Target, a HutD-family protein from Alphaproteobacteria (possibly a single domain of it): MSIRHLPASDYVTLPWKNGTGSTDEVCLLPEEATRDAFEVRVSRATIAEPGLFSAFAGVERTITLIEGAALSLDFGTHRAELAPLQPYTFDSGLTPHGNPTSGPVRVLNVMAARNAWKLGPARILTRGEHIETAQEEMIVLFAVRGGCEIAGSSQTVSLQEGDSALLDEHAFVGLLADAAVLAVPLKRGQVRD

Starting design, a 63-residue minibinder: MREELQEILRRYGLFTPEQFEMLREFREAYDAYRASPEKSPAAEADARRRLEALKESVRKNER

The two are predicted to dock like this:
């Protein structure tokens, strides 16, 4: 059980799968994973122009608008209108047309391969909490605004704005006044031979 | 000291910029103490002093 600190200064910039932009890779799991074959991918992207999302078969995605005013996702059969700090989960095998209708946006993506992890309900923390993790659970934390201190049983981690952490132990989180922290839980699926 | 930090985070939850800096400074001092191979008494005392200053600061928020 641990807290893994992922400072924004360590993020790796990679081109989008469709070649029309770039994304900051926050982390890929397991350690040997790639953009094309992962169990978990956490990334931060700037979307300045309308365009289709790349398909990731067998992947669920929670997308959260962390900067900017609005992002429209058109799936053809329906449309999702994303506002700031309202996490939205969809089948990432789909290729919605994204439109930043009120100027450029930044999004935080948490993507999980369904054969390895199940995404839980995402939340925005605006006050301190005791975060409890069950066995085989992990929580992605991202400091959207301001910062936080995370105290677990074995270590303490400080997040500045834009930093992330992976949490797989019980921890207490305290926030700077007016801060906002995105929390996305994941539960590991059953492994078979 | 970590248990005391956990209790501060649990009880107060939100911190002013000054208090948040005090949290960070305590954490750095505590990490330095824990990383010390001999658990230096001076490093322990520095971390304790910072923790006690933080405790005093957050108690004033209850007024």
């Amino acid at each position: 059980m641990s807290i893994r600190h992922l400072p924004a200064s360590d993020y790796v910039t990679l081109p989008w799968k469709n070649g029309t932009g770039s994304t900051d890779e926050v982390c890929l799991l397991p350690e040997e994973a790639t953009r094309d074959a992962f169990e978990v991918r956490v990334s931060r992207a700037t979307i300045a122009e309308p365009g289709l999302f790349s398909a990731f078969a067998g992947v669920e995605r929670t997308i959260t608008l962390i900067e900017g005013a609005a992002l429209s996702l058109d799936f053809g059969t329906h449309r999702a209108e994303l506002a700031p700090l309202q996490p939205y989960t969809f089948d990432s095998g789909l290729t919605p047309h994204g439109n930043p209708t009120s100027g450029p946006v930044r999004v935080l993506n948490v993507m999980a391969a369904r054969n390895a992890w199940k995404l839980g309900p995402a939340r925005i923390l605006t006050r301190g909490e005791h975060i409890e993790t069950a066995q085989e659970e992990m929580i992605v934390l991202f400091a959207v605004r301001g910062g936080c201190e995370i105290a677990g049983s074995s270590q303490t981690v400080s997040l500045q704005e834009g930093d992330s952490a992976l949490l797989d132990e019980h921890a207490f989180v305290g926030l700077l006044a007016d801060a906002a922290v995105l929390a996305v839980p994941l539960k590991r699926g059953q492994v078979r031979d | 000291m970590r248990e005391e930090l956990q209790e501060i985070l649990r009880r107060y939850g939100l911190f002013t910029p000054e208090q948040f800096e005090m949290l960070r400074e305590f954490r750095e001092a505590y990490d330095a103490y824990r990383a010390s191979p001999e658990k230096s008494p001076a490093a322990e005392a520095d971390a304790r002093r910072r923790l006690e200053a933080l405790k005093e600061s957050v108690r004033k928020n209850e007024r």

The site comprised strand residues within the target's Cys148–Ser158 and Phe172–Leu175 stretches, the loops adjoining them, and the Thr126–Gly128 loop. The binder met it with helix 1, helix 2 and the loop between. Residues numbered above 100 are the target's, and the rest are the binder's. Nothing here was measured; every structure and outcome was computed. Each design was compared with its parent, the best design up to that point.

Provided Leu9→Phe/Phe20→Tyr/Leu23→Met was present, the binder's predicted hold on the target loosened greatly. In the parent, Leu9 of helix 1 lay against Glu149, Ala151 and Phe172. On helix 2, Phe20 covered Gly147–Glu149, Leu175 and Leu176, and Leu23 touched Glu149. The variant could not be placed reliably. Larger side chains may have crowded a close fit, but no single edit could be blamed.

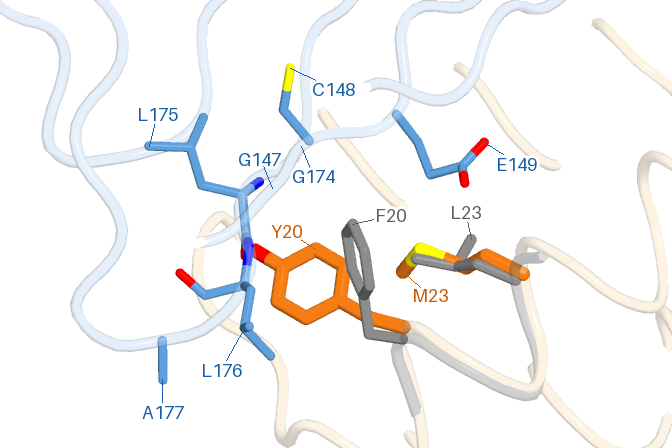
Phe20→Tyr and Leu23→Met overlaid on the parent's pose near Glu149, Leu175 and Leu176, with old side chains gray, new ones orange and target residues blue. Each close-up shows one of several predicted models, with close polar atoms joined by dashes; the discussion ignores those that don't recur across predictions.

Once Gln6→Tyr/Leu9→Arg/Leu14→Arg was adopted, the binder was predicted to bind much more loosely. Gln6, on helix 1, had hydrogen-bonded to the Gly152 backbone and touched Phe172, while Leu14, in the loop, had rested on Arg127 and Leu175. No dependable pose emerged. Charge at the largely nonpolar Leu9 contact, or beside the positive Arg127, might have contributed.

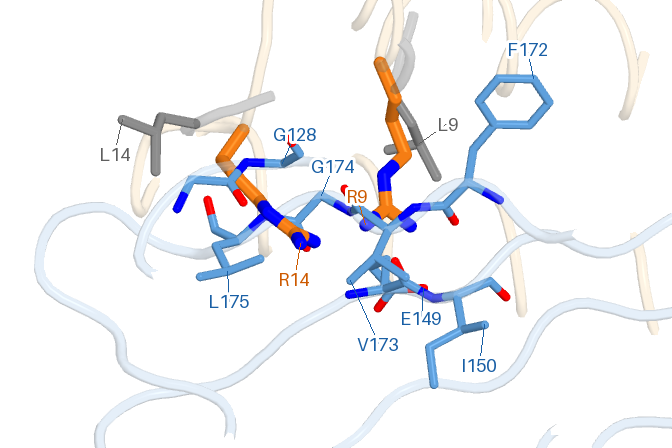
Leu14→Arg and Leu9→Arg overlaid on the parent's pose near Arg127, Glu149, Phe172 and Leu175.

Judged against the parent, Leu5→Thr conferred greatly diminished predicted binding. Leu5, on helix 1, had nestled against Ala151 and Thr156, and without it the binder's placement became uncertain. Threonine is shorter, more polar and less suited to a helix, so either the contact or the helix could have suffered.

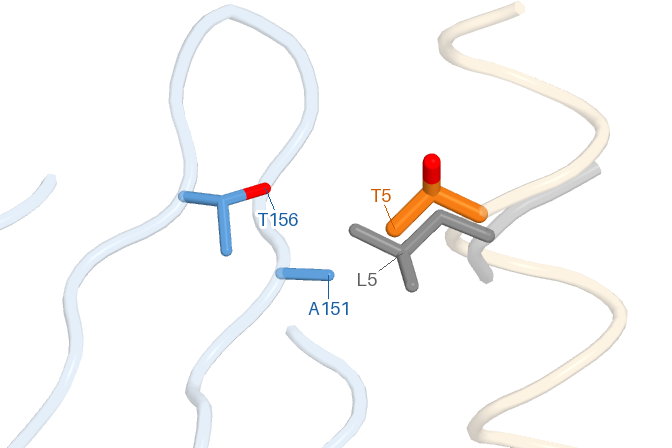
Leu5→Thr beside the target's Ala151 and Thr156.

In the Arg2→Tyr variant, the modelled hold on the target was stronger. Near the start of helix 1, arginine had hydrogen-bonded to the backbone of Ser153 and Ser154. Tyrosine bonded instead to the backbone of Gly152 and Gln155 and lay along the whole Gly152–Gln155 stretch. A ring tipped with a hydroxyl appeared to suit this loop's exposed backbone. This design became the parent.

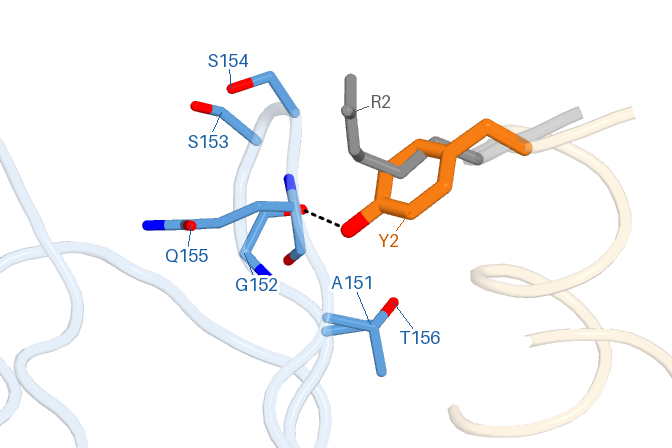
Arg2→Tyr at the target's Ala151–Thr156 segment.

The next edit was Phe20→Leu, and the predicted outcome was a steep decline in binding. Of the patch that phenylalanine had covered from helix 2, leucine reached only Leu176, giving up Gly147–Glu149 and Leu175. Hydrophobic character alone seemed insufficient without the ring's breadth.

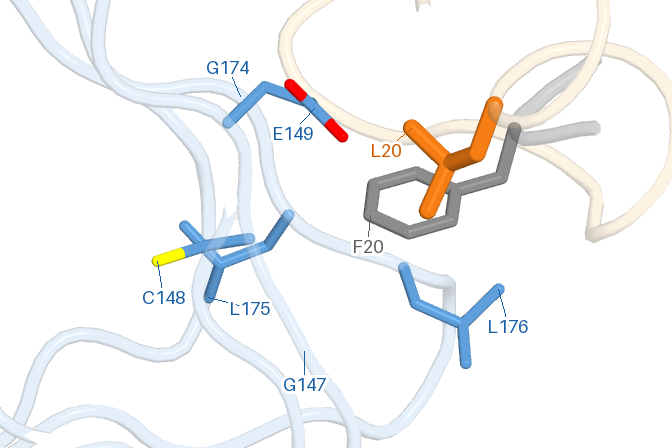
Phe20→Leu beside the target's Gly147–Glu149 and Gly174–Leu176.

Applied to this parent, Asp31→Met was predicted to benefit binding. Aspartate, farther along helix 2, had made no lasting contact. Methionine only grazed Thr156, and Arg27 lost a hydrogen bond to Ser158, so the contacts explained little. Removing a negative charge near the interface may have helped. Met31 was carried forward.

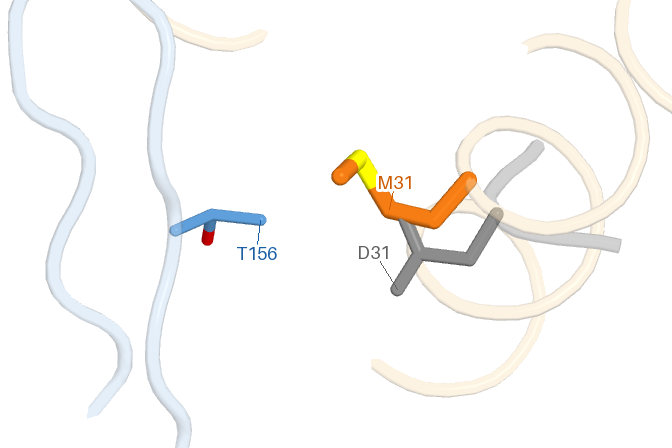
Asp31→Met near the target's Thr156.

With Pro17→Ala present, the predicted hold stayed about the same. Proline, early in helix 2, had leaned on Leu176, which alanine merely brushed. That contact apparently mattered little, and the parent kept Pro17.

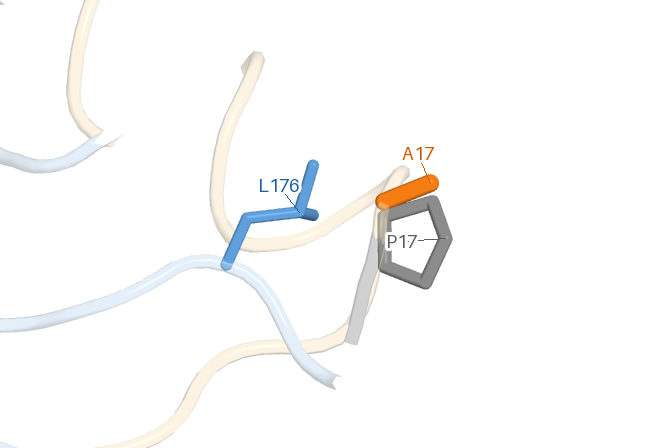
Pro17→Ala next to the target's Leu176.

Once Leu14→His/Phe15→Tyr/Phe20→Val was introduced, computed binding was far looser. In this parent, Leu14 touched Leu175 and Ala177. Its loop neighbour Phe15 lay over Gly174 and formed backbone-to-backbone hydrogen bonds with Leu175 and Ala177. The variant found no trustworthy placement. Shrinking Phe20 was a plausible cause, given the leucine result, though the loop edits could have shared responsibility.

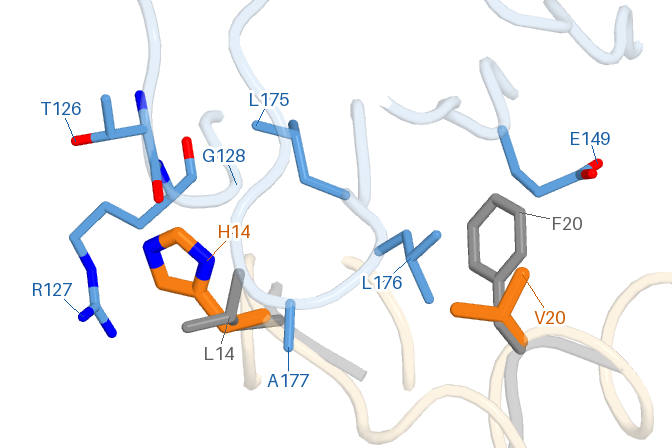
Phe20→Val and Leu14→His overlaid on the parent's pose near Arg127, Glu149 and Leu175–Ala177.

Relative to the parent, Tyr2→Ser gave sharply diminished predicted binding. Serine hydrogen-bonded to the Ser153 backbone but lost tyrosine's bonds to Gly152 and Gln155 and its broad contact with the loop. Leu5 picked up a contact with Ala151, which did not compensate. Serine's hydroxyl probably sat too close to the helix to stand in for tyrosine's.

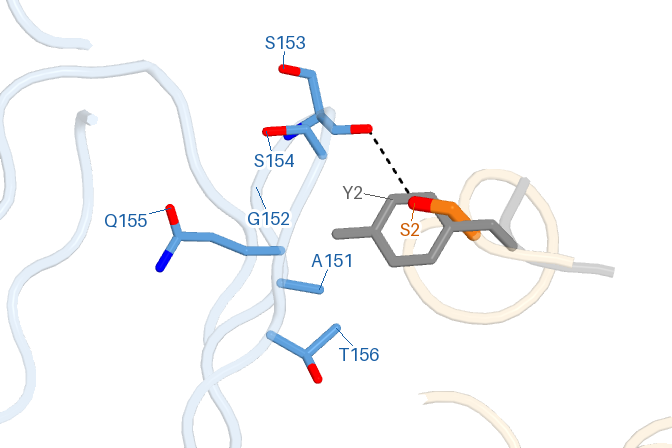
Tyr2→Ser at the target's Ala151–Thr156 segment.

In the Gln6→Tyr variant, the predicted hold was much weaker. Tyrosine hydrogen-bonded to His130 and touched Ala151 and Phe172, but glutamine's bond to the Gly152 backbone disappeared, as did the backbone bond between Gly13 and Gly128. The new contacts seemed a poor exchange for those lost. This edit alone could also have accounted for the decline of the earlier triple that contained it.

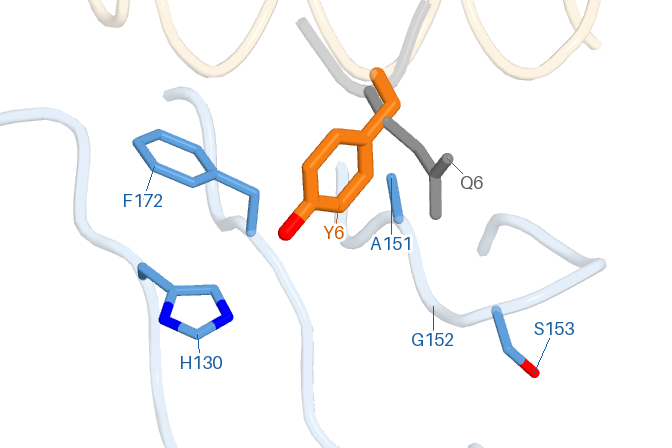
Gln6→Tyr among the target's His130, Ala151, Gly152 and Phe172.

Another design carried Tyr2→Gln, and the computed outcome was essentially no change in binding. Glutamine covered less of the loop, touching Ser153 and Ser154, but preserved the hydrogen bonds to the Gly152 and Gln155 backbone. Leu5 and Gln6 also gained contact with Ala151. This suggested that those bonds mattered more than the ring itself. Tyr2 stayed in the parent.

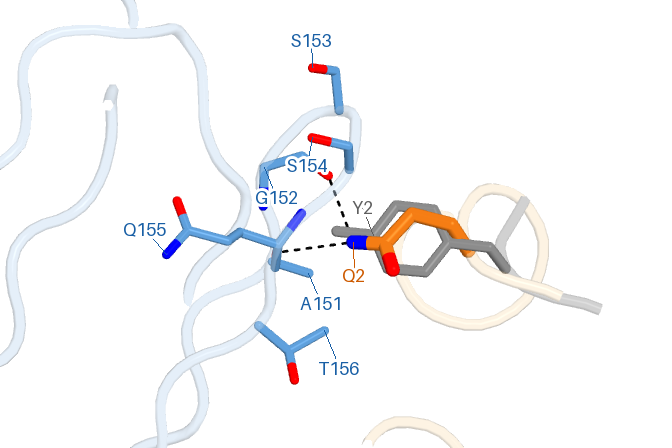
Tyr2→Gln at the target's Ala151–Thr156 segment.

Applied to the same parent, Arg34→Ser was predicted to be roughly neutral for binding. Arginine had reached from helix 2 to hydrogen-bond with the Ser154 backbone, whereas serine made no persistent contact. The bond appeared dispensable, perhaps because a long, flexible side chain gains little from being pinned down. The edit was not kept.

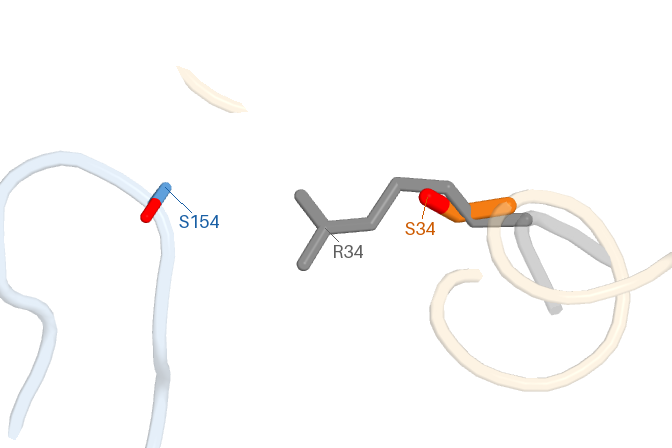
Arg34→Ser near the target's Ser154.

With Gln6→Arg/Leu14→Phe/Arg27→Leu in place, the modelled hold loosened greatly. Arg27, on helix 2, had formed a salt bridge with Glu149 and touched Thr156. The variant's position was too uncertain to show new contacts. Leucine could offer Glu149 no polar partner, and arginine may have missed Gln6's bond to Gly152, but these effects could not be separated from the bulkier loop residue.

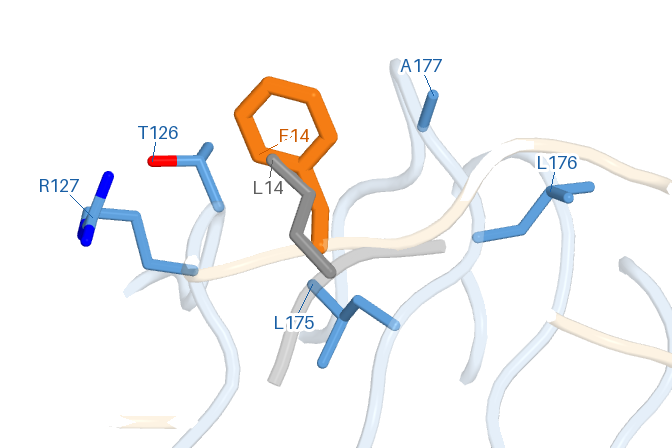
Leu14→Phe near the target's Thr126, Arg127 and Leu175–Ala177.

Once Leu14→Asn/Arg27→Ser/Glu28→Arg was adopted, the binder was predicted to bind more tightly. Asn14 left leucine's contacts with Leu175 and Ala177, hydrogen-bonded to the backbone of Thr126 and Gly128, and lay against Arg127. Ser27 replaced the salt bridge to Glu149 with a hydrogen bond. Position 28, also on helix 2, stayed clear of the target before and after. Leu9 and Phe20 lost touch with Glu149, and Gly13 lost its bond to Gly128. The asparagine's new bonds offered a plausible explanation, although no variant isolated them. All three edits passed into the parent.

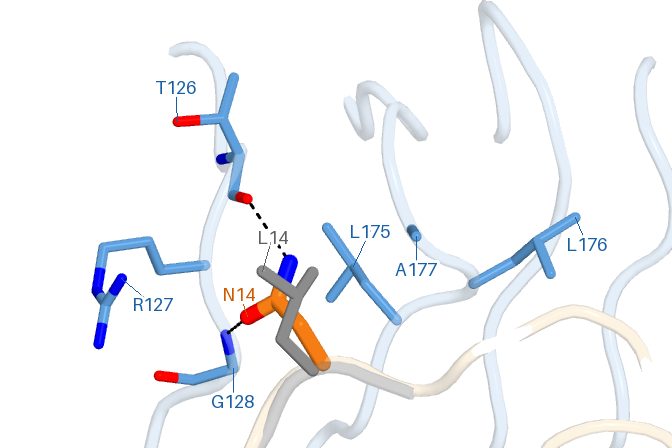
Leu14→Asn near the target's Thr126–Gly128 and Leu175–Ala177.

Judged against this new parent, Tyr2→Lys conferred much poorer predicted binding. Lysine touched only Ser153, bonding to its backbone, and Asn14 lost its bond to Gly128. Like serine and the original arginine, lysine missed the Gly152 and Gln155 backbone, suggesting that length and polarity were not enough without the matching geometry.

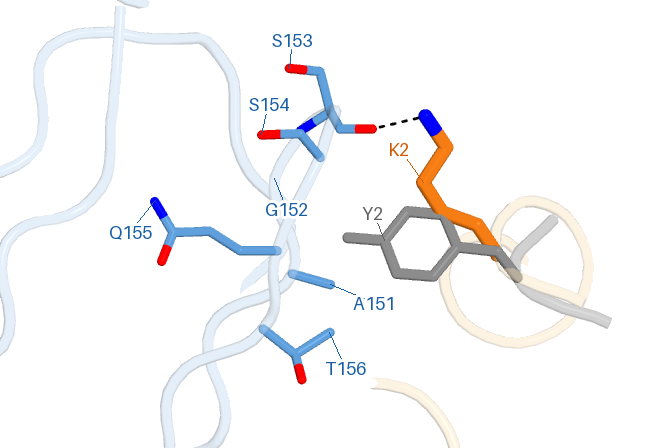
Tyr2→Lys at the target's Ala151–Thr156 segment.

In the Gln6→Leu/Leu9→Gln/Arg34→Gln variant, the computed hold was weaker. The binder shifted on the target. Leu6 lacked the bond to Gly152 and lay against Glu129, His130 and Phe172. Gln9 kept Phe172 but exchanged Ala151 for Gly128, and Gln34 gave up the Ser154 bond, only skimming Ser153. Tyr2 lost Gly152 and Ser153 and moved onto Ala151 and Phe172, while Leu5 also met Phe172. Since Arg34 had seemed dispensable, the helix 1 edits were the likelier cause. The parent was retained.

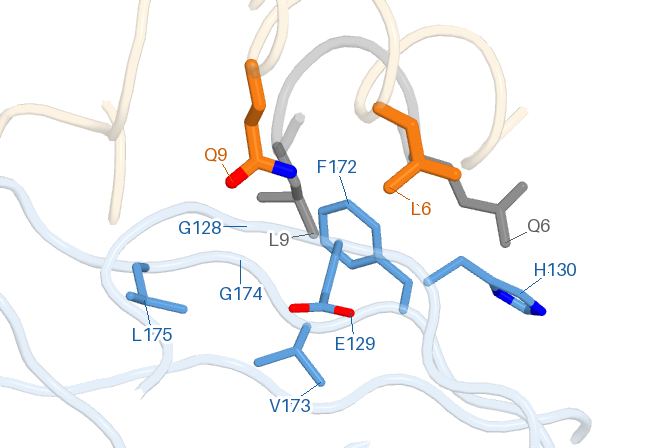
Leu9→Gln and Gln6→Leu near Gly128–His130 and Phe172–Leu175, with the parent overlaid on the new pose.

The best design overall carried Arg2→Tyr/Leu14→Asn/Arg27→Ser/Glu28→Arg/Asp31→Met. It had a confidently modelled interface and was predicted to bind far better than the starting design.

Final sequence: MYEELQEILRRYGNFTPEQFEMLREFSRAYMAYRASPEKSPAAEADARRRLEALKESVRKNER

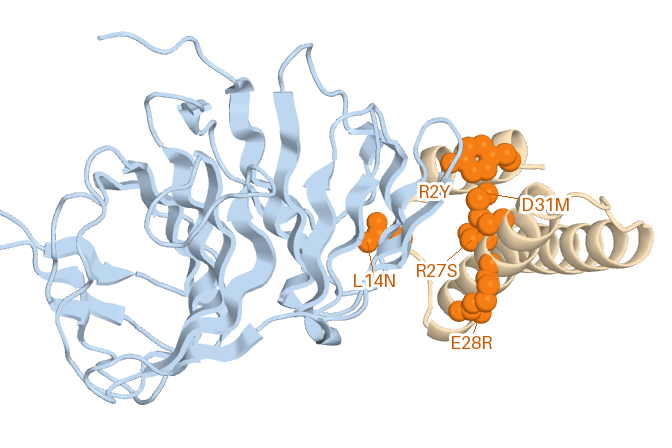
The final complex, with the target pale blue, the binder pale orange and side chains that differ from the start as orange spheres.

The predictions favored a binder that hydrogen-bonded to the target's exposed backbone and covered the surface between those anchors. Position 2 needed a side chain able to bond to Gly152 and Gln155, as tyrosine and glutamine did. Position 20 favored the broad phenylalanine ring over Gly147, Cys148, Leu175 and Leu176. Gln6, bonded to Gly152, and Leu5 each looked worth keeping, although Leu5 made no steady contact in the final model. Methionine was preferred to aspartate at 31, where it ended up against Gln155.

Support was less direct for Asn14 at the Thr126–Gly128 loop and for a polar partner for Glu149 at position 27. The same held for Leu9 against Ala151 and Phe172, and for Phe15 with its backbone paired to Leu175 and Ala177. Positions 17 and 34 tolerated smaller residues. The predictions argued against serine, lysine or arginine at 2, threonine at 5, tyrosine at 6 and a smaller aliphatic side chain at 20.